Biochemist: How does a nanobody grip a site where exposed hydrophobic side chains lie among charges of both signs and backbone groups seeking hydrogen bonds? The target is a SinR-like protein from Pseudomonadota.

Its sequence is: MATTANYFMVFIKRNTSATLEDVKEKMNQALDWYRVQETLWIVYSTSDAEKLYARLSPLVKDEGSLFICKLDVNARQGWMGKDFWSWLRREDPKSQDKQ

The starting binder is: QVQLQESGGGLVQAGGSLRLSCKASGIISSLYITTWYRQAPGKERELVALIAPEGGILTVDSVKGRFTISRDNVQNTVYLEMNNLKPEDTAVYYCNARRAGQVDGYWGQGTQVTVSS

In silico complex, binder last:
């Protein structure tokens, strides 16, 4: 049975009682992640958006925000640092952008 | 610091099996993603299989059902069990270890796999 991995954009504003390490513990259940900035993560996972939501929602229920959207990383364009592009390309061997 | 050593490569006839090992000299913690890549002559390095810190596994379509990745935390070793090998599987196989959320990681020196028809 085939397993498919996808990239997800995750906007997460955690409860004040939740720590960054609490978020990382949940993120580490995925294949990989990259923290773009304080509230914006890219997550590489075999889970769907509903499972990712269930995993993260305890960290936001009181006063936070959580939005998850599957990305089509092959339809991409942007101006980002070299680390972001290197991270993204390593997890998608069929989509090799030249710089 | 982590140093990685691949072993288990060799010459095998089509339909045969090999088990590659990637042994770490340091601690492969639950925070390291371990990935097998391969590179055939004249081709770019490609991902083959990945095992994430908490045990999530990805195997690319071209080797699904034939290759299995696994980890032994006691031996600090990640394995790639390759069955029903084909000539197109001929390549140098590399292991890579990297922490989640980071770009930089550690590479082994590679082990040659040659599948004769």
């Amino acid at each position: 049975m085939a397993t498919t991995a996808n990239y997800f954009m995750v906007f997460i504003k955690r409860n004040t009682s939740a720590t960054l390490e609490d978020v990382k513990e949940k993120m580490n259940q995925a294949l990989d992640w990259y923290r773009v900035q304080e509230t914006l993560w890219i997550v590489y996972s075999t889970s769907d958006a509903e499972k990712l939501y269930a995993r993260l929602s305890p960290l936001v229920k009181d006063e936070g925000s959580l939005f998850i959207c599957k990305l089509d990383v092959n339809a991409r364009q942007g101006w980002m640092g070299k680390d972001f592009w290197s991270w993204l390309r390593r997890e998608d061997p069929k989509s090799q952008d030249k710089q | 610091q982590v140093q990685l050593q691949e072993s288990g490569g060799g010459l095998v006839q089509a339909g045969g099996s090999l088990r590659l090992s990637c042994k770490a000299s340091g601690i492969i913690s639950s925070l390291y993603i371990t990935t097998w890549y391969r590179q055939a002559p004249g081709k770019e390095r490609e991902l083959v299989a990945l095992i994430a810190p908490e045990g999530g596994i990805l195997t690319v379509d071209s080797v699904k059902g034939r290759f299995t990745i696994s980890r032994d935390n006691v031996q600090n070793t990640v394995y790639l069990e390759m069955n029903n090998l084909k000539p197109e599987d001929t390549a140098v196989y590399y292991c890579n270890a990297r922490r989640a959320g980071q770009v930089d990681g550690y590479w082994g020196q590679g082990t040659q796999v040659t599948v004769s028809s």

Structural biologist: It has to cover the greasy surface while compensating the polar groups for any water they lose. Every structure and outcome we discuss is computed, and none is confirmed by experiment. Numbering runs sequentially along each chain, with no antibody scheme. Each mutant is compared with the template, the best binder so far.

Biochemist: What happens with E54L and N96G?

Structural biologist: By the model, binding is about as likely as before, so the template stays. In CDR2, Leu54 keeps glutamate's contacts with target Asn28 and Gln29 and adds a backbone hydrogen bond to Asn28. Position 96, in CDR3, has no persistent contact either way.

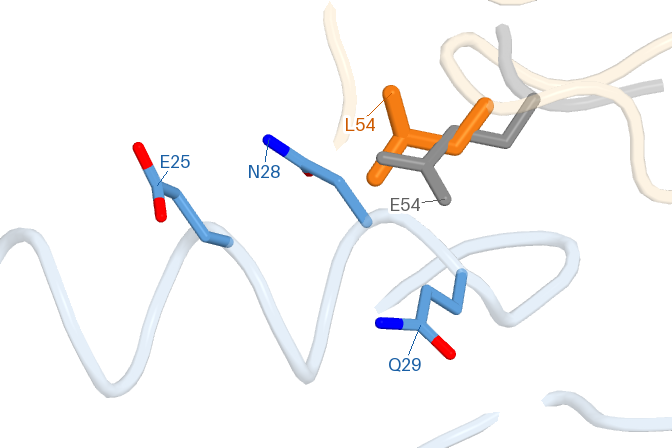
E54L near target Asn28 and Gln29, with the old side chain gray, the new one orange and target residues blue. The close-ups each come from a single predicted structure, whose polar contacts are dashed; the text follows the consensus of the predictions, so the two can differ.

Biochemist: And E54G with Q102L?

Structural biologist: Again the predicted chance of binding hardly moves, and neither is kept. Binder Gly54 trades packing against target Asn28 and Gln29 for a backbone hydrogen bond with Asn28. CDR3 position 102 only grazes target Trp87, before and after.

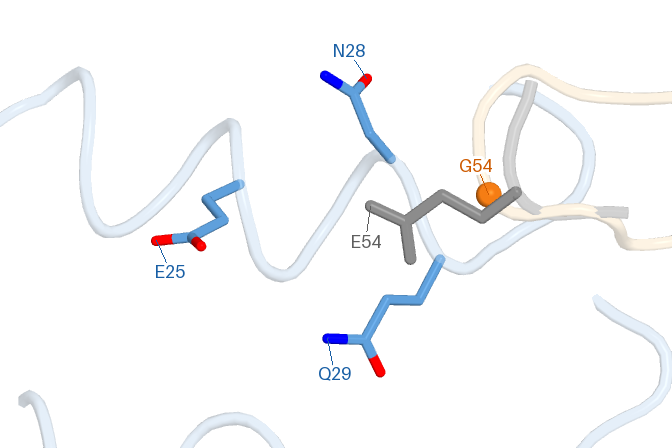
E54G beside target Glu25, Asn28 and Gln29.

Biochemist: What about I33F and N96S?

Structural biologist: That mutant is far less likely to bind, by the model. Ile33 in CDR1 rests against target Asp32, and a phenyl ring may be too bulky there. But the mutant cannot be placed reliably, and the two mutations aren't separated.

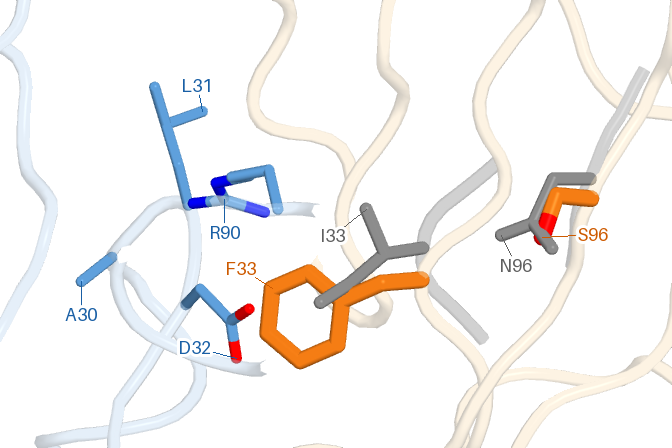
I33F and N96S with target Leu31, Asp32 and Arg90.

Biochemist: How do P53I and A100P fare?

Structural biologist: The model finds binding more likely, and this becomes the template. In CDR2, Pro53 only brushes target Leu31, whereas Ile53 lies against target Asn28. In CDR3, Pro100 keeps alanine's contact with target Trp33. Added packing or a stiffer loop could each contribute.

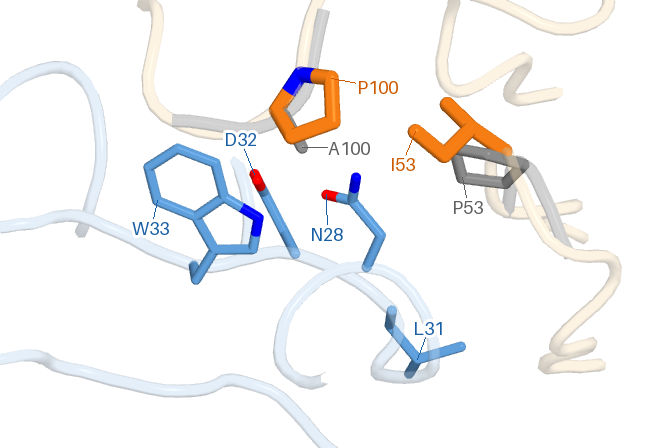
A100P and P53I with target Asn28, Leu31 and Trp33.

Biochemist: What does E54G do alone on that template?

Structural biologist: It makes binding more likely, by the model, and is carried forward. Binder Gly54 again bonds to the backbone of target Asn28, and framework Tyr37 gains a hydrogen bond to target Glu91, though some contacts elsewhere disappear. Glycine may help the loop settle. Its neutral showing earlier could reflect either Q102L or the different template.

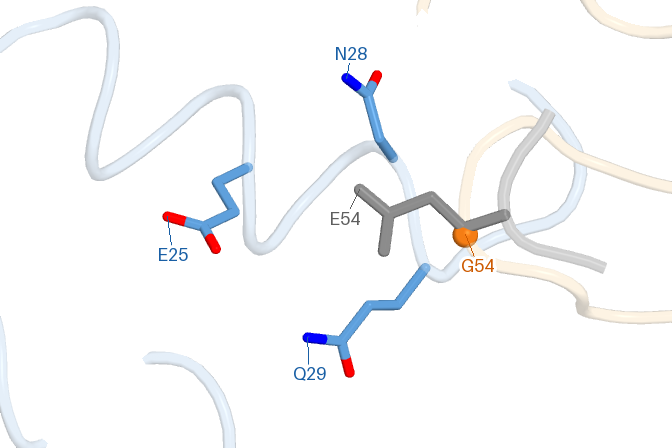
E54G alongside target Asn28 and Gln29.

Biochemist: Suppose we take L58V and R98Q.

Structural biologist: Binding becomes less likely in the prediction. Arg98 in CDR3 forms a salt bridge with target Asp32, while neutral glutamine finds no lasting partner. Val58 in CDR2 still meets target Leu31, but the binder shifts and its Tyr37 leaves target Glu91. The lost charge pair is a plausible cause, though not isolated.

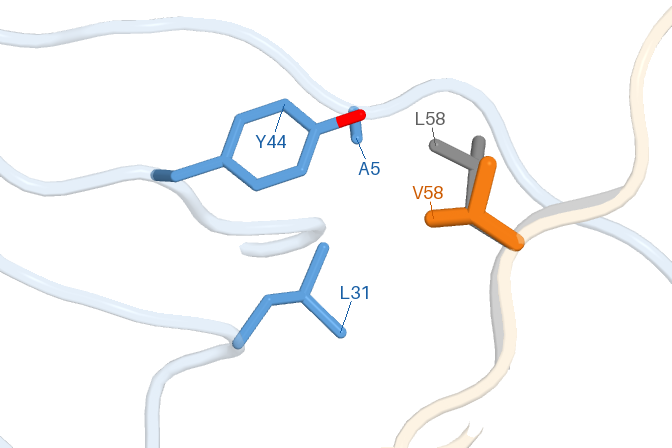
L58V with target Ala5, Leu31 and Tyr44, the old binder laid onto the new pose.

Biochemist: And G54H with G101V?

Structural biologist: Far less likely to bind, by the model, with no trustworthy arrangement of the complex. Both binder glycines make backbone hydrogen bonds: Gly54 to target Asn28, and Gly101, in CDR3, to target Asp32 and Trp33. Side chains might hinder either close approach.

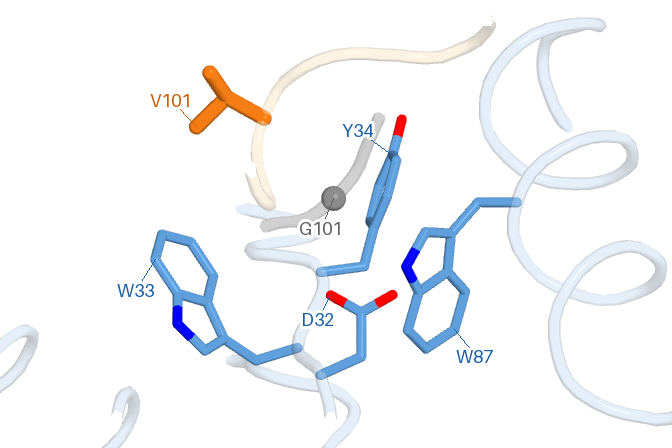
G101V near target Asp32, Trp33 and Tyr34.

Biochemist: What comes of I53S and G101M?

Structural biologist: The model rates this mutant less likely to bind. Binder Met101 preserves the backbone bonds and adds packing against target Trp33, Tyr34 and Arg35, while the small binder Ser53 nearly loses target Asn28. That loss may outweigh the gain, or methionine may carry its own cost.

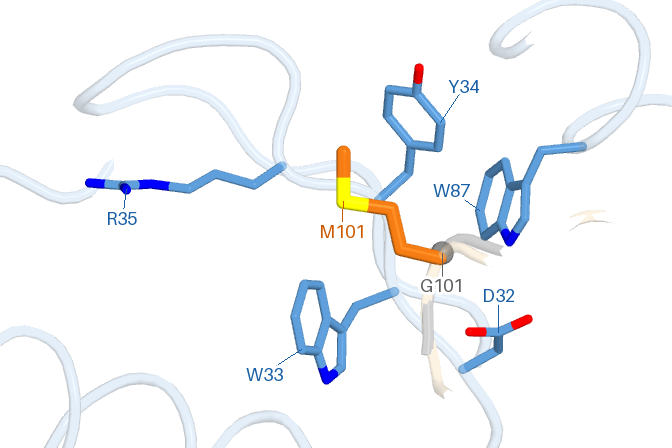
G101M among target Trp33, Tyr34 and Arg35.

Biochemist: How about I53H, R98Y and G101L together?

Structural biologist: Predicted binding is far less likely, and no dependable pose emerges. These replace the binder's partners for target Asn28, Asp32 and Trp33 at once. Tyrosine cannot supply arginine's charge, but the blame cannot be divided.

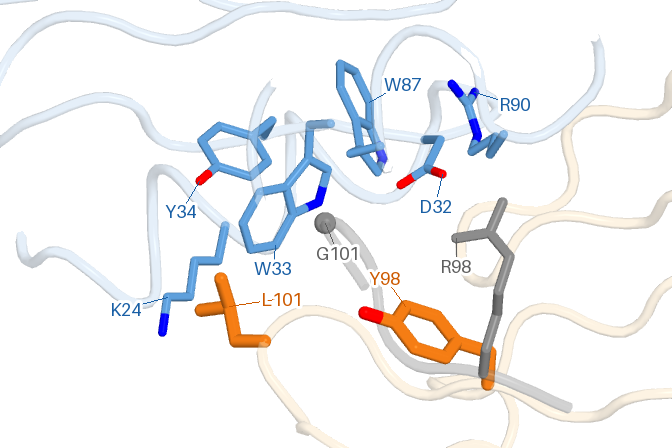
R98Y and G101L near target Asp32, Trp33 and Arg90, the mutant laid onto the template's pose.

Biochemist: What about I33V?

Structural biologist: By the model, it is far less likely to bind. One carbon shorter, binder Val33 loses the contact with target Asp32 and only skims target Leu31. Binder Tyr37 also lets go of target Glu91. Isoleucine's particular reach and shape seem to matter.

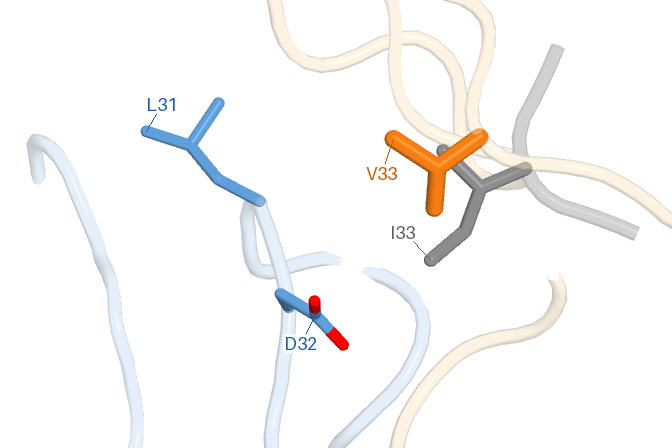
I33V beside target Leu31 and Asp32.

Biochemist: And S29L, G56A and I57T?

Structural biologist: This mutant is more likely to bind, by the model, and all three enter the template. The contacts don't explain why. CDR1 position 29 still has no stable partner, while in CDR2, position 56 stays at the fringe of target Gln29 and Leu31, and position 57 at that of target Leu31 and Thr46.

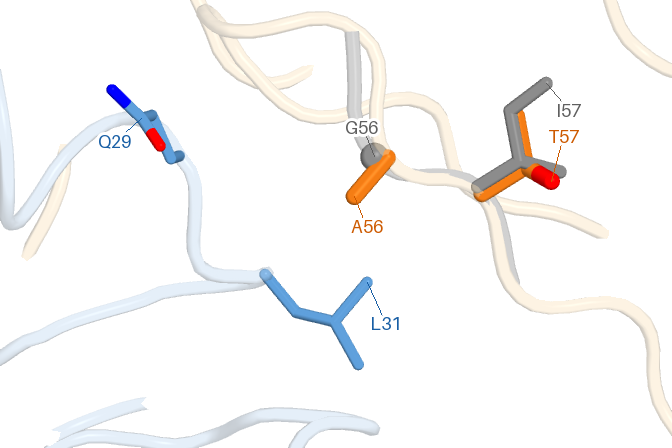
G56A and I57T near target Gln29 and Leu31.

Biochemist: What do L58M, R98K and G101Y give?

Structural biologist: A mutant predicted to be less likely to bind. Binder Lys98 retains the salt bridge to target Asp32, and binder Tyr101 keeps the backbone bonds while adding packing. However, binder Met58 lacks leucine's contact with target Ala5, and framework Tyr37 loses target Glu91. Extra contacts apparently need not mean a better fit.

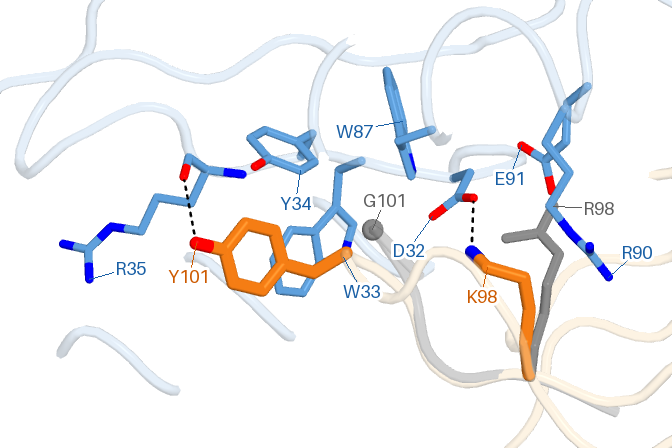
G101Y and R98K with target Asp32, Trp33, Tyr34 and Arg90.

Biochemist: And R98S with P100G?

Structural biologist: The model makes binding far less likely. Binder Ser98 loses the bridge to target Asp32, binder Gly100 scarcely reaches target Trp33, and the nanobody moves. Removing a charge while loosening the loop probably leaves CDR3 poorly anchored.

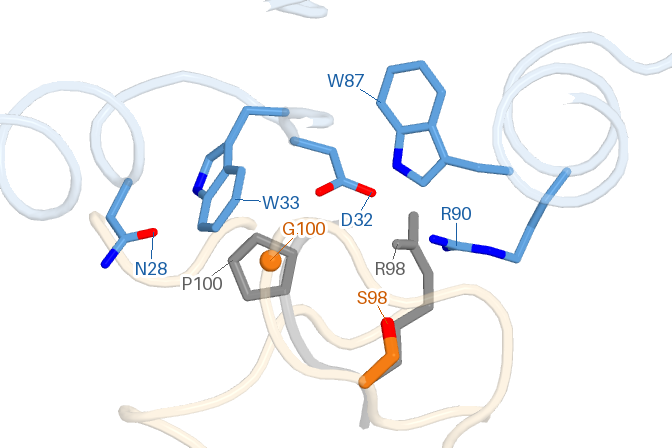
P100G and R98S near target Asp32, Trp33 and Arg90.

Biochemist: What happens with A52L, A56M and L58G?

Structural biologist: They leave the nanobody far less likely to bind, by the model, and its placement is uncertain. In the template, CDR2's Ala52 and Leu58 both cover target Leu31, with Leu58 also reaching target Ala5 and Tyr44. Enlarging two side chains and deleting another could both crowd and uncover this hydrophobic patch.

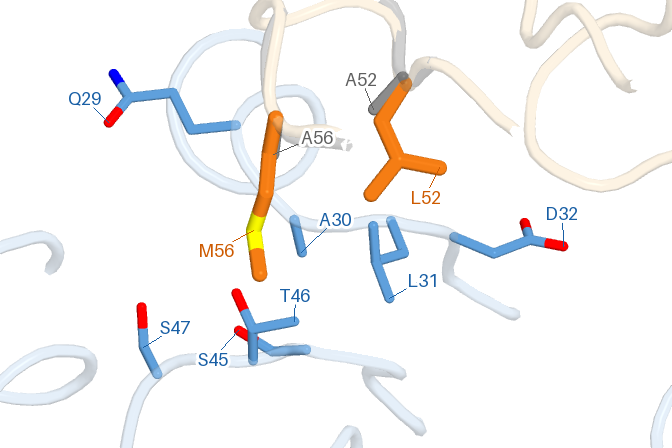
A52L and A56M near target Gln29, Leu31 and Thr46, the mutant laid onto the template's pose.

Biochemist: How does I53F do?

Structural biologist: Binding is far less likely in the model. Binder Phe53 still touches target Asn28, but the pose changes: binder Tyr37 swaps target Glu91 for the backbone of target Arg90, and binder Val103 loses target Ser86. The ring seems to fit only by displacing the nanobody.

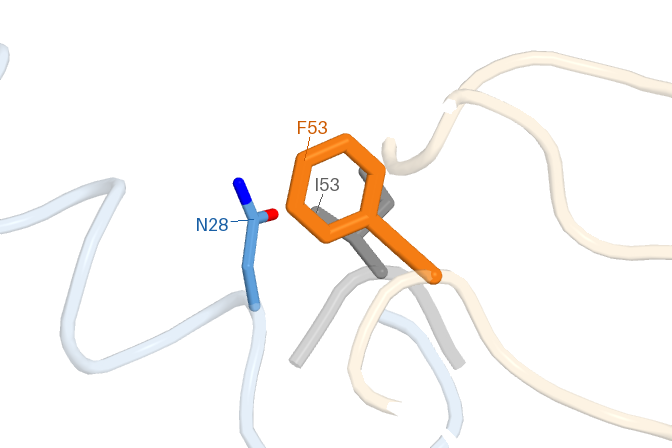
I53F beside target Asn28.

Biochemist: And G54S?

Structural biologist: Less likely to bind, the model says. Binder Ser54 leans on target Gln29 and gives up the backbone bond to target Asn28, while framework contacts with target Glu91 vanish. Leucine makes that bond in an earlier mutant, so glycine isn't strictly required, but it appears to suit this version of the loop.

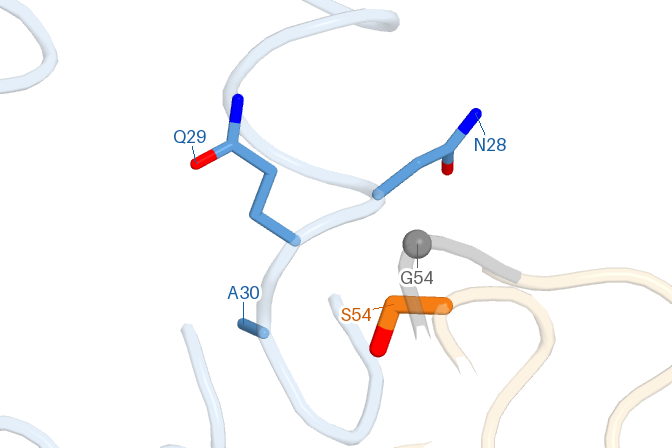
G54S with target Asn28, Gln29 and Ala30.

Biochemist: What about I33L and V103F?

Structural biologist: The pair is predicted to make binding less likely. Binder Leu33 still meets target Asp32. In CDR3, Phe103 keeps target Ser86 but exchanges valine's contact with target Trp87 for Arg90, Ser95 and Gln96. Those polar neighbors may suit a hydrophobic ring poorly, though leucine's different branching could also matter.

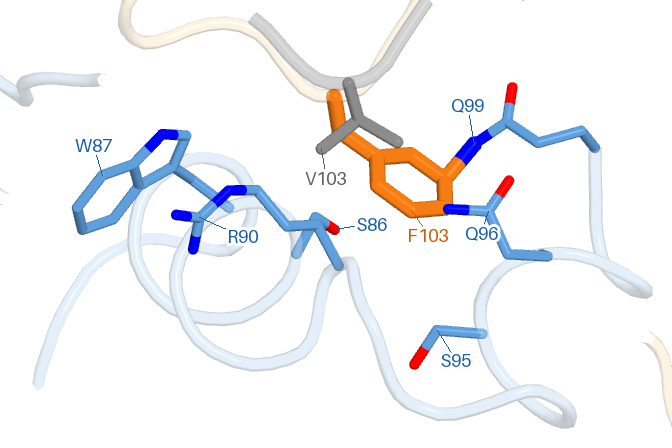
V103F among target Ser86, Trp87, Arg90 and Gln96.

Biochemist: Which design comes out best overall?

Structural biologist: The one carrying S29L, P53I, E54G, G56A, I57T and A100P. By the model, it is far more likely to bind than the start, and its interface is confidently predicted.

Its sequence is: QVQLQESGGGLVQAGGSLRLSCKASGIILSLYITTWYRQAPGKERELVALIAIGGATLTVDSVKGRFTISRDNVQNTVYLEMNNLKPEDTAVYYCNARRPGQVDGYWGQGTQVTVSS

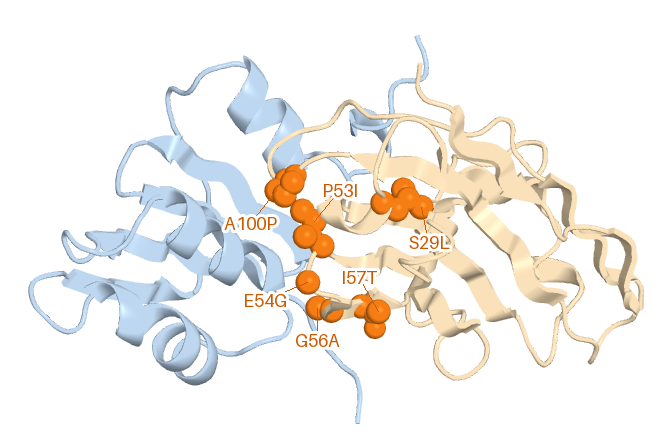
The final complex, target pale blue and binder pale orange, with side chains that differ from the start as orange spheres.

Biochemist: So what does this target want from a binder?

Structural biologist: The predictions favor closely fitted aliphatic side chains: binder Ile33 against target Asp32, Ile53 against target Asn28, and Leu50, Ala52 and Leu58 around target Leu31. In CDR3, they favor Pro100 on target Trp33 and Val103 on target Ser86 and Trp87.

For polar anchors, they favor binder Gly54 and Gly101 making backbone hydrogen bonds, and binder Arg98 pairing with target Asp32, despite the like charge of nearby target Arg90. Framework Tyr37 bonds to target Glu91, a contact that several poorer mutants lose.

The clearest things to avoid, from single mutations in the binder, are valine at 33, phenylalanine at 53 and serine at 54. Replacing its Arg98 or Leu58, or enlarging Gly101, also looks unfavorable in the predictions, though that evidence comes only from combined mutations.